# Reading an antibody interface on UPF0235 protein DRP83_01880, edit by edit

The target is UPF0235 protein DRP83_01880 from Planctomycetota bacterium: MKDIDKLDIRDVPGGAVVAVKVTANSSRDKVLGVLGGALKIATATAPERGRANRAIAEILARSLGVSRRDVAVSAGLTSPHKEFTVSGISAGWLREKLEQV

The starting antibody, heavy and light variable domains, each numbered sequentially from its own first residue: VH: EVQLQESGPSLVKPSQTLSLTCSVTGDSVTGRGWSWIRKFPGNKLEYMGYIIIDGDTYYHPSLKSRISITRDTSKNQHYLQLSSVTTEDTATYYCANFWGDYWGEGTLVTVSA VL: DIVLTQSPATLSVTPGDSVSLSCRASQSVSNFLHWYQQKSHESPRLLIKYASILDSGIPSRFSGSGSGTDFTLSINSVETEDFGMYFCQQARKNPVTFGGGTKLEIK

A model of the two together, with the target as the first chain:
Amino acid sequence: MKDIDKLDIRDVPGGAVVAVKVTANSSRDKVLGVLGGALKIATATAPERGRANRAIAEILARSLGVSRRDVAVSAGLTSPHKEFTVSGISAGWLREKLEQV
Amino acid sequence: EVQLQESGPSLVKPSQTLSLTCSVTGDSVTGRGWSWIRKFPGNKLEYMGYIIIDGDTYYHPSLKSRISITRDTSKNQHYLQLSSVTTEDTATYYCANFWGDYWGEGTLVTVSA
Amino acid sequence: DIVLTQSPATLSVTPGDSVSLSCRASQSVSNFLHWYQQKSHESPRLLIKYASILDSGIPSRFSGSGSGTDFTLSINSVETEDFGMYFCQQARKNPVTFGGGTKLEIK
């Protein structure tokens, strides 16, 4: 993935936090790349906060090869500018895995 | 469904090593982060430490010289070892995934002469 | 270590009452504050993650609020199955720490 070194990822206890920018009402669910320090993710799901957040967590889980239950929105519940926390991994692991997407 | 089950001794003598096993079913032991938490008499919880997917560990500073968390892929288990125990280590011990949405049933370990 | 102070230590209520439980952190944990329930003879159960997000399968009568150092767990219309211990946990900074708990008991 292009510009992965610019992605805002930080360690927290037992996991890592990644900045995400959401584009709802897209034609499909897809990781689009890095822009402005955030991981851009498109979803076909409506922009209603709870539905979009669950869809983004699922996209991240599939892209990273981790359980959906290990991915959660942790900031920006009602904003297109969000943080997601992935448990059980390090920031370095997360960056390496996303580089391969 | 993910299930966790602790096993090991219920009674350990002071100065011995406490060894507990967490058996994992419904998931791979290398596919998630895993934690050990204990509950002391009086309802105080302590997050003892965890192991993440790549095998790195974190231990509570007060335990760092005595604790080891490891895993065995072939048995799909992870383990707690706590050396040089004292009566202050008497507690109910839980294994859990890091976020704590799956917990074992817990096992009471008494440290007594 | 980040100390979490829960209050009150015990809360005696009648089913149907609405209650709030407090958790105060010794330094900011942002929203990395989680709530657990532990009933007698059971393992802890995650209720709320990241201050305000209900875990899957948790009844909507539970809610969480707060950020930084001051957090609240609210139960709207307490049911008989809700009695037990409630713990907050911060996961902002190692070591991960728990509060001392609030016991919710029948009046």

Every structure here is a model's prediction, and every effect is judged from how that model rates the interface; nothing was measured in a laboratory.

## Heavy Ile52→Leu

Heavy Ile52 sits in the second heavy loop, against Gly14, Gly88, Ile89 and Ser90 of the target. Would the Ile52→Leu mutant outcompete the parent?

Plausibly not; the two are predicted to be evenly matched, so the parent stays. Leu52 still rests on Gly14 and Gly88 but loses Ile89 and Ser90, while heavy Trp99 gains contact with Thr85. Both side chains are greasy and equal in size, which may be why so little changes.

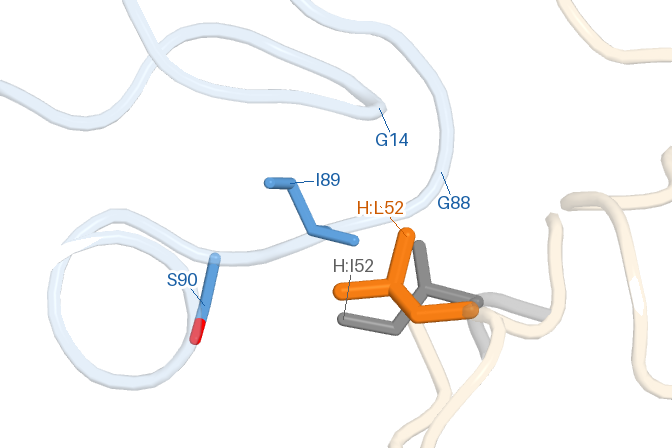
Heavy Ile52→Leu, with the old side chain in gray, the new one in orange and target residues Gly14, Gly88, Ile89 and Ser90 in blue. Here and below, any dashes link polar atoms that lie close in one sampled model; the discussion ignores those that don't recur across predictions.

## Light Ala91→Leu

Light Ala91, in the third light loop, makes only slight contact with Val12 and Pro13 of the target. What happens to binding when it becomes leucine?

Improved binding is predicted, and this mutant becomes the parent. The contacts don't say why: Leu91 itself only grazes Pro13, and light Val96 loses its contact with that same proline. Elsewhere, heavy Trp99 gains contact with Thr85.

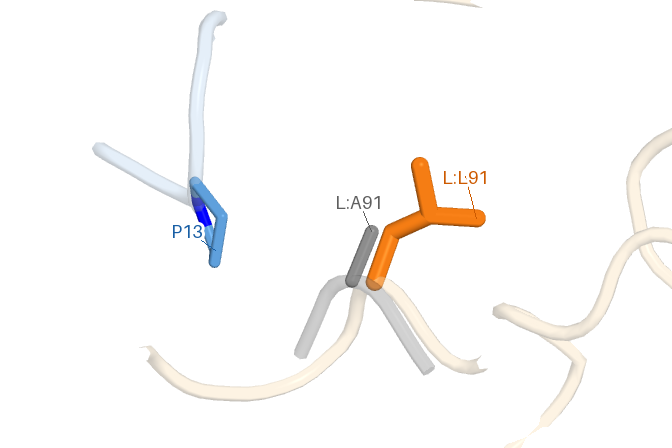
Light Ala91→Leu beside target residue Pro13.

## Heavy Ile53→Tyr

Heavy Ile53, next along the second heavy loop, lies against Gly88 and Ile89, and its backbone hydrogen-bonds to the backbone of Gly88. Is the Ile53→Tyr mutant a poorer binder than the parent?

Yes, a far poorer one by prediction, and the parent is kept. Tyr53 has no reliably modelled position, so the isoleucine's contacts can't be counted on. Perhaps the bulkier, more polar ring is a poor replacement for a compact greasy side chain here.

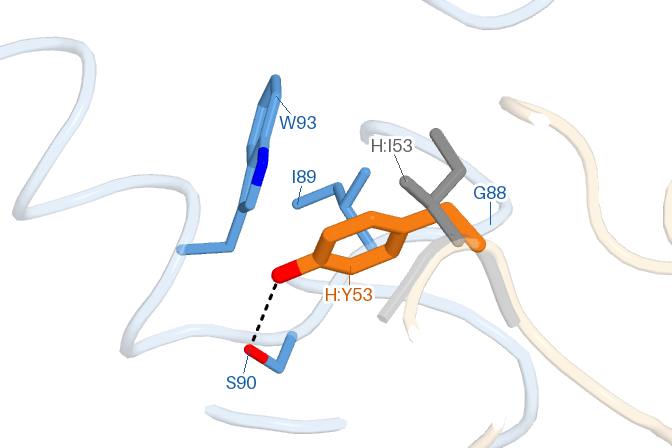
Heavy Ile53→Tyr near target residues Gly88, Ile89, Ser90 and Trp93.

## Heavy Asp54→Glu with light Ile53→Leu

Two edits arrive together. Heavy Asp54 just reaches Ser90 of the target, and light Ile53, in the second light loop, rests on Val73. Would the double mutant outcompete the parent?

Yes, plausibly it would, and it is the new parent. Glu54 hydrogen-bonds to Ser90, both to its side chain and to its backbone, and lies against Trp93. Light Leu53 keeps the contact with Val73, while heavy Ile52 loses Ser90. The longer acid's extra reach is a likely contributor, but the pair was tested as one, so the gain can't yet be assigned.

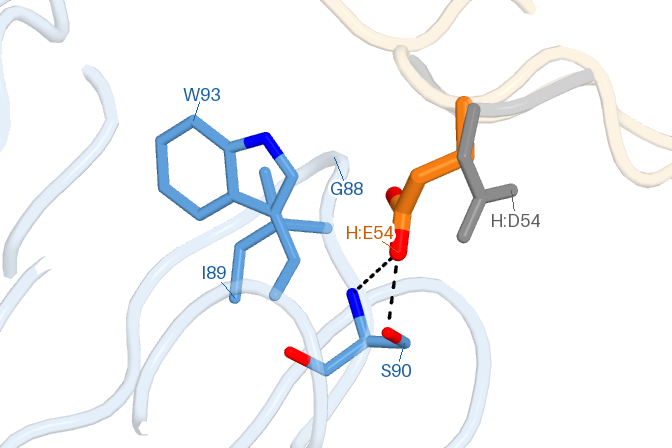
Heavy Asp54→Glu near target residues Gly88, Ile89, Ser90 and Trp93.

## Heavy Asp101→Asn with light Arg92→Gly

Heavy Asp101, in the third heavy loop, forms a salt bridge with Arg69 of the target, though it also sits near the like-charged Asp70. Light Arg92 only brushes Pro13. How does binding respond when both are changed?

Impaired binding is predicted, and the parent stands. Asn101 hardly contacts Arg69, and heavy Tyr102 loses its packing there too, while heavy Arg32 gains contact with Asp70. Gly92 touches Pro13 as lightly as the arginine did. Losing a negative charge opposite Arg69 is a reasonable suspect, though neither edit was tested alone.

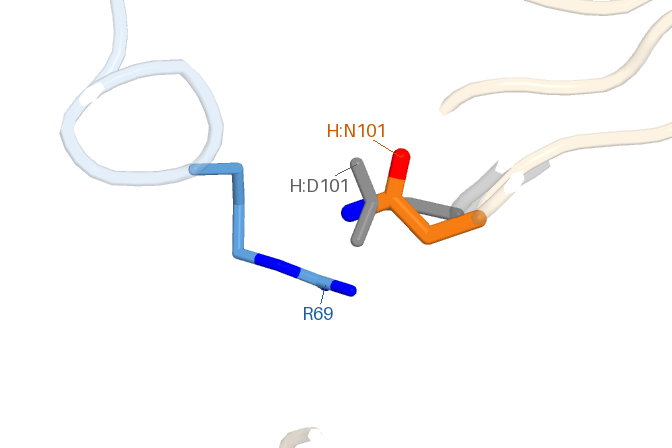
Heavy Asp101→Asn beside target residue Arg69.

## Light Lys93→Ala

Light Lys93, in the third light loop, makes slight contact with Pro13 of the target. Is the Lys93→Ala mutant a poorer binder than the parent?

No, it is predicted to be an equivalent one, and the parent is retained. Ala93 touches Pro13 just as lightly. The lysine's charge has no partner on the target in the model, so there was probably little to lose.

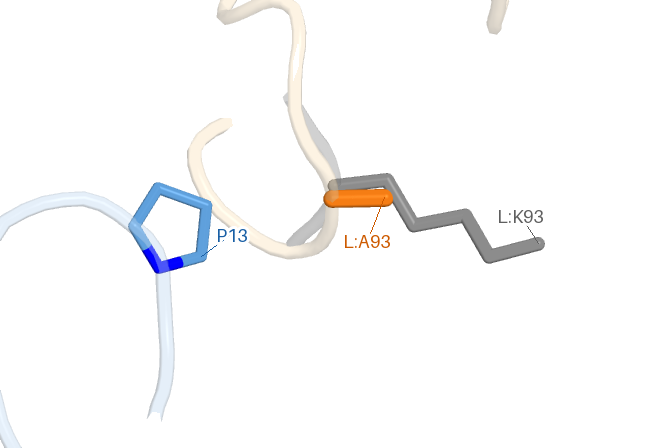
Light Lys93→Ala beside target residue Pro13.

## Heavy Gly33→Asn

Heavy Gly33, in the first heavy loop, lies close to Gly88 of the target with almost no contact. Asparagine brings a polar side chain. Would this mutant outcompete the parent?

No, plausibly it would lose by a wide margin, so the parent holds. This is despite new contacts: Asn33 hydrogen-bonds to the backbone of Gly14 and rests on Gly14 and Gly88. Meanwhile heavy Ile53 loses Ile89, and heavy Trp99 loses Arg69 and Asp70. The added bulk may be disturbing its neighbors.

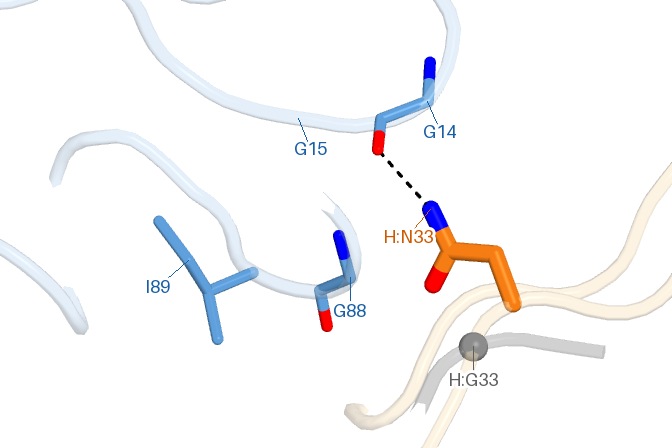
Heavy Gly33→Asn near target residues Gly14, Gly15, Gly88 and Ile89.

## Heavy Arg32→Leu

Heavy Arg32, also in the first heavy loop, forms a salt bridge with Asp70 of the target. How does binding change when leucine takes its place?

Badly impaired binding is predicted, and the parent remains. Leu32 still lies against Asp70 but can't pair with its charge. Heavy Ile53 picks up contact with Trp93, and heavy Asp101 is no longer close to Asp70. A greasy side chain facing an acid is probably a poor match.

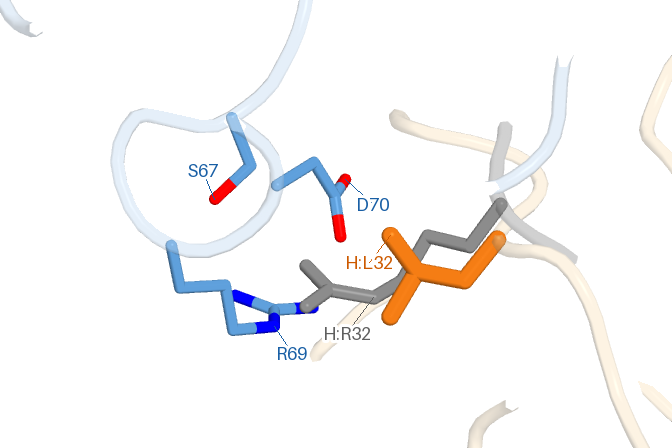
Heavy Arg32→Leu near target residues Ser67, Arg69 and Asp70.

## Light Phe32→Tyr

Light Phe32, in the first light loop, rests on Val12 and Val17 of the target. Is the Phe32→Tyr mutant, which adds one hydroxyl, a poorer binder than the parent?

No, an equivalent binder is predicted, and the parent carries on. Tyr32 keeps both valines and gains no new partner. The shared aromatic ring seems to be what counts.

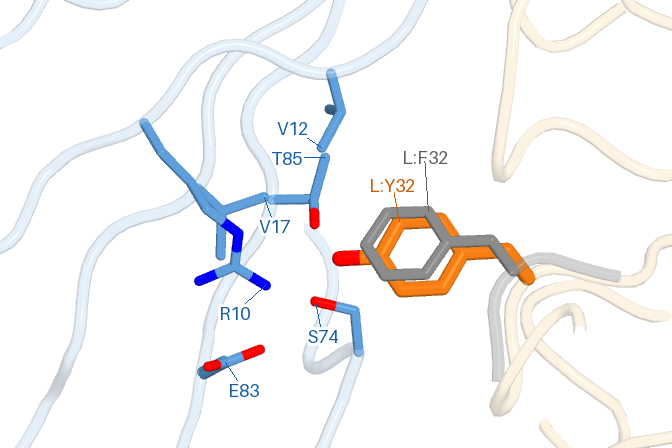
Light Phe32→Tyr near target residues Arg10, Val12, Val17, Ser74, Glu83 and Thr85.

## Light Tyr50→Pro

Light Tyr50, in the second light loop, lies across Ala72, Ser74 and Thr85 of the target. Would a mutant with the much smaller proline outcompete the parent?

Plausibly not; they look evenly matched in the prediction, and the parent is unchanged. Pro50 only grazes Val73 and Ser74, and heavy Trp99 loses Arg69, Asp70 and Val71. In return, light Phe32 reaches Ser74 and Thr85, and heavy Glu54 rests on Ser90. These shifts may offset one another.

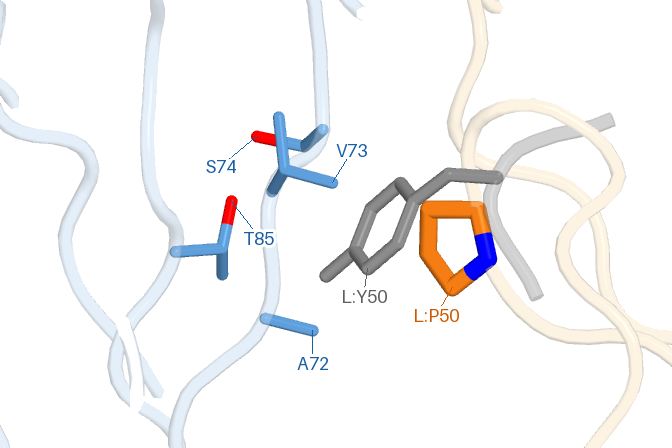
Light Tyr50→Pro near target residues Ala72, Val73, Ser74 and Thr85.

## Heavy Arg32→Asn with heavy Glu54→Phe

Here heavy Arg32, the salt-bridge partner of Asp70, changes along with heavy Glu54, which hydrogen-bonds to Ser90 and lies against Trp93. What becomes of binding?

It is predicted to be severely impaired, and the parent stays. Neither Asn32 nor Phe54 has a dependable modelled position. Two charged side chains with polar partners are gone, a plausible cause, but the damage can't be divided between them.

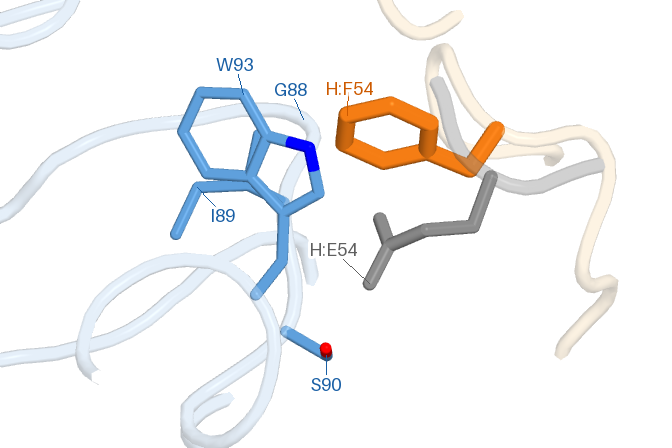
Heavy Glu54→Phe near target residues Gly88, Ile89, Ser90 and Trp93.

## Light Ser52→Val

Light Ser52, in the second light loop, makes slight contact with Leu77 of the target. Is the greasier Ser52→Val mutant a poorer binder than the parent?

No, the prediction makes it an equivalent binder, and the parent is kept. Val52 touches Leu77 no more than serine did, so this spot probably has little influence.

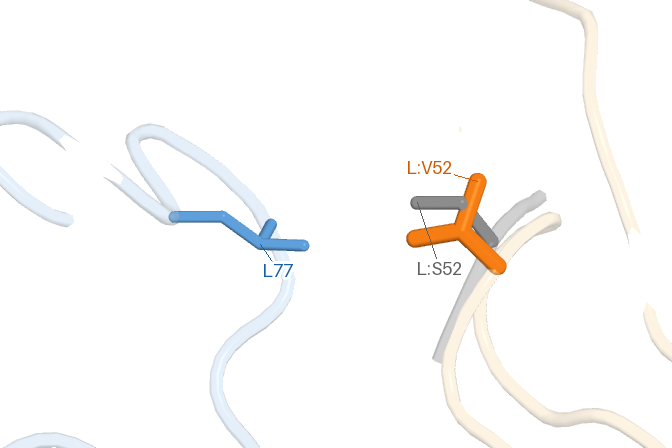
Light Ser52→Val beside target residue Leu77.

## Heavy Trp99→Gly

Heavy Trp99, in the third heavy loop, spreads over Arg69, Asp70, Val71, Ala72, Thr85 and Ser87 of the target. Glycine has no side chain at all. Would this mutant outcompete the parent?

Yes, plausibly it would, and it becomes the parent. Gly99 makes no steady contact with the target, and the only listed gain is heavy Glu54 resting on Ile89. The contacts don't explain the improvement; they do warn that a large contact area need not mean a better predicted interface.

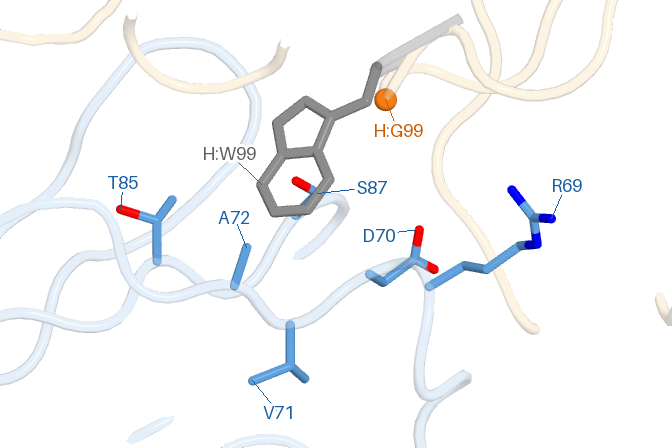
Heavy Trp99→Gly near target residues Arg69, Asp70, Val71, Ala72, Thr85 and Ser87.

## Light Leu53→Ile

This edit restores the light chain's original residue at 53, where leucine now lightly touches Ala72 and Val73 of the target. What does it do to binding?

Unchanged binding is predicted, so the parent keeps leucine. Ile53 rests more firmly on Val73, yet nothing follows from it. The two side chains are equally greasy and equal in size, and seem interchangeable here.

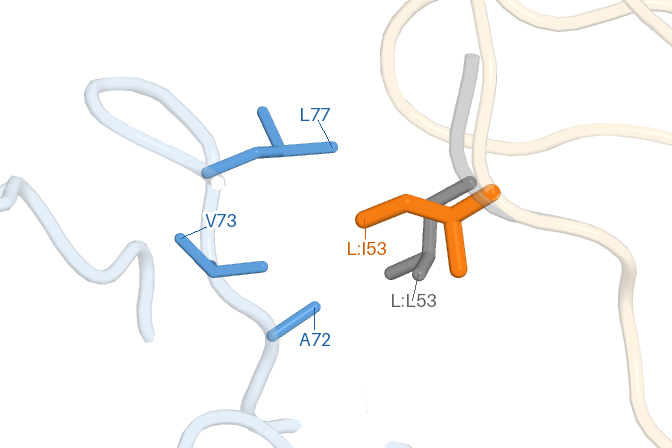
Light Leu53→Ile near target residues Ala72, Val73 and Leu77.

## Heavy Arg32→Tyr

Heavy Arg32 still holds its salt bridge with Asp70 of the target. Is the Arg32→Tyr mutant a poorer binder than the parent?

No, an equivalent one is predicted, and the parent stands. Tyr32 gives up the salt bridge and rests on Ser67 instead. So the salt bridge doesn't look indispensable; a large side chain with some polar character may also serve, at least now that Trp99 is gone.

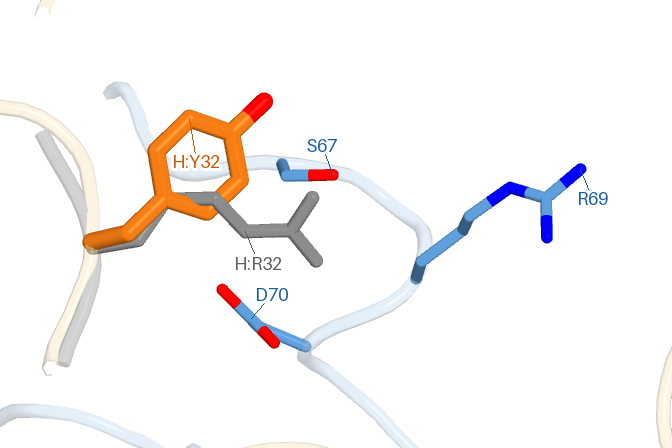
Heavy Arg32→Tyr near target residues Ser67, Arg69 and Asp70.

## Heavy Tyr50→Ser with light Ser56→Glu

Heavy Tyr50 rests on Pro13 and Gly14 of the target and hydrogen-bonds to the backbone of Gly14. Light Ser56 only grazes Arg69. Would the mutant with both edits outcompete the parent?

Plausibly not; the two are predicted to be evenly matched, and the parent remains. Ser50 has no steady contact with the target, and heavy Ile53 loses Gly88. Glu56, however, forms salt bridges with Arg68 and Arg69, and light Val96 rests on Pro13. A gain in charge pairing may be covering a loss at position 50, but the pair can't show it.

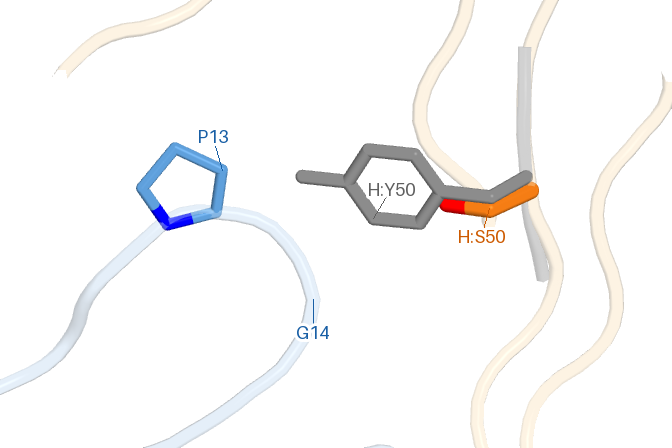
Heavy Tyr50→Ser near target residues Pro13 and Gly14.

## The best design

The best design overall is the parent that came from heavy Trp99→Gly. It also carries light Ala91→Leu, heavy Asp54→Glu and light Ile53→Leu, and is predicted to be far better than the start: VH: EVQLQESGPSLVKPSQTLSLTCSVTGDSVTGRGWSWIRKFPGNKLEYMGYIIIEGDTYYHPSLKSRISITRDTSKNQHYLQLSSVTTEDTATYYCANFGGDYWGEGTLVTVSA VL: DIVLTQSPATLSVTPGDSVSLSCRASQSVSNFLHWYQQKSHESPRLLIKYASLLDSGIPSRFSGSGSGTDFTLSINSVETEDFGMYFCQQLRKNPVTFGGGTKLEIK

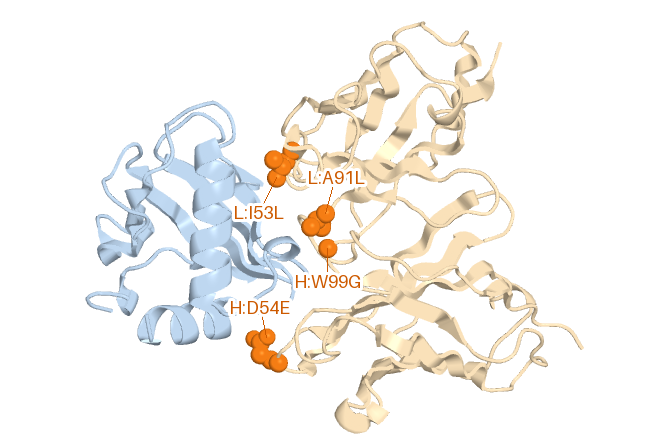
The whole final complex, target in pale blue and binder in pale orange, with side chains that differ from the start as orange spheres.

## What this target wants from a binder

The predictions favor a heavy chain that meets the Gly88–Ser90 loop with a compact greasy residue at 53, where tyrosine fares far worse, and glutamate at 54, within reach of Ser90 and Trp93. Glutamate's benefit is likely but not proven, since it arrived with light Ile53→Leu; the later, neutral return to isoleucine hints that the light edit mattered less.

Around Arg69 and Asp70, charge deserves respect. Keeping heavy Asp101 opposite Arg69 looks prudent, though its only test included a second edit. At heavy 32, arginine or tyrosine is favored and leucine is not; asparagine was tried only alongside another edit.

Size matters too. Heavy 33 favors glycine over asparagine, and heavy 99 favors glycine over tryptophan, despite the contacts each larger residue makes. Light 91 favors leucine over alanine.

Other positions look forgiving: leucine or isoleucine at heavy 52 and light 53, an aromatic ring at light 32, and varied residues at light 50, 52 and 93. Heavy Tyr50 remains open, because its replacement came with a new charge at light 56. Above all, avoid judging an edit by its contacts alone.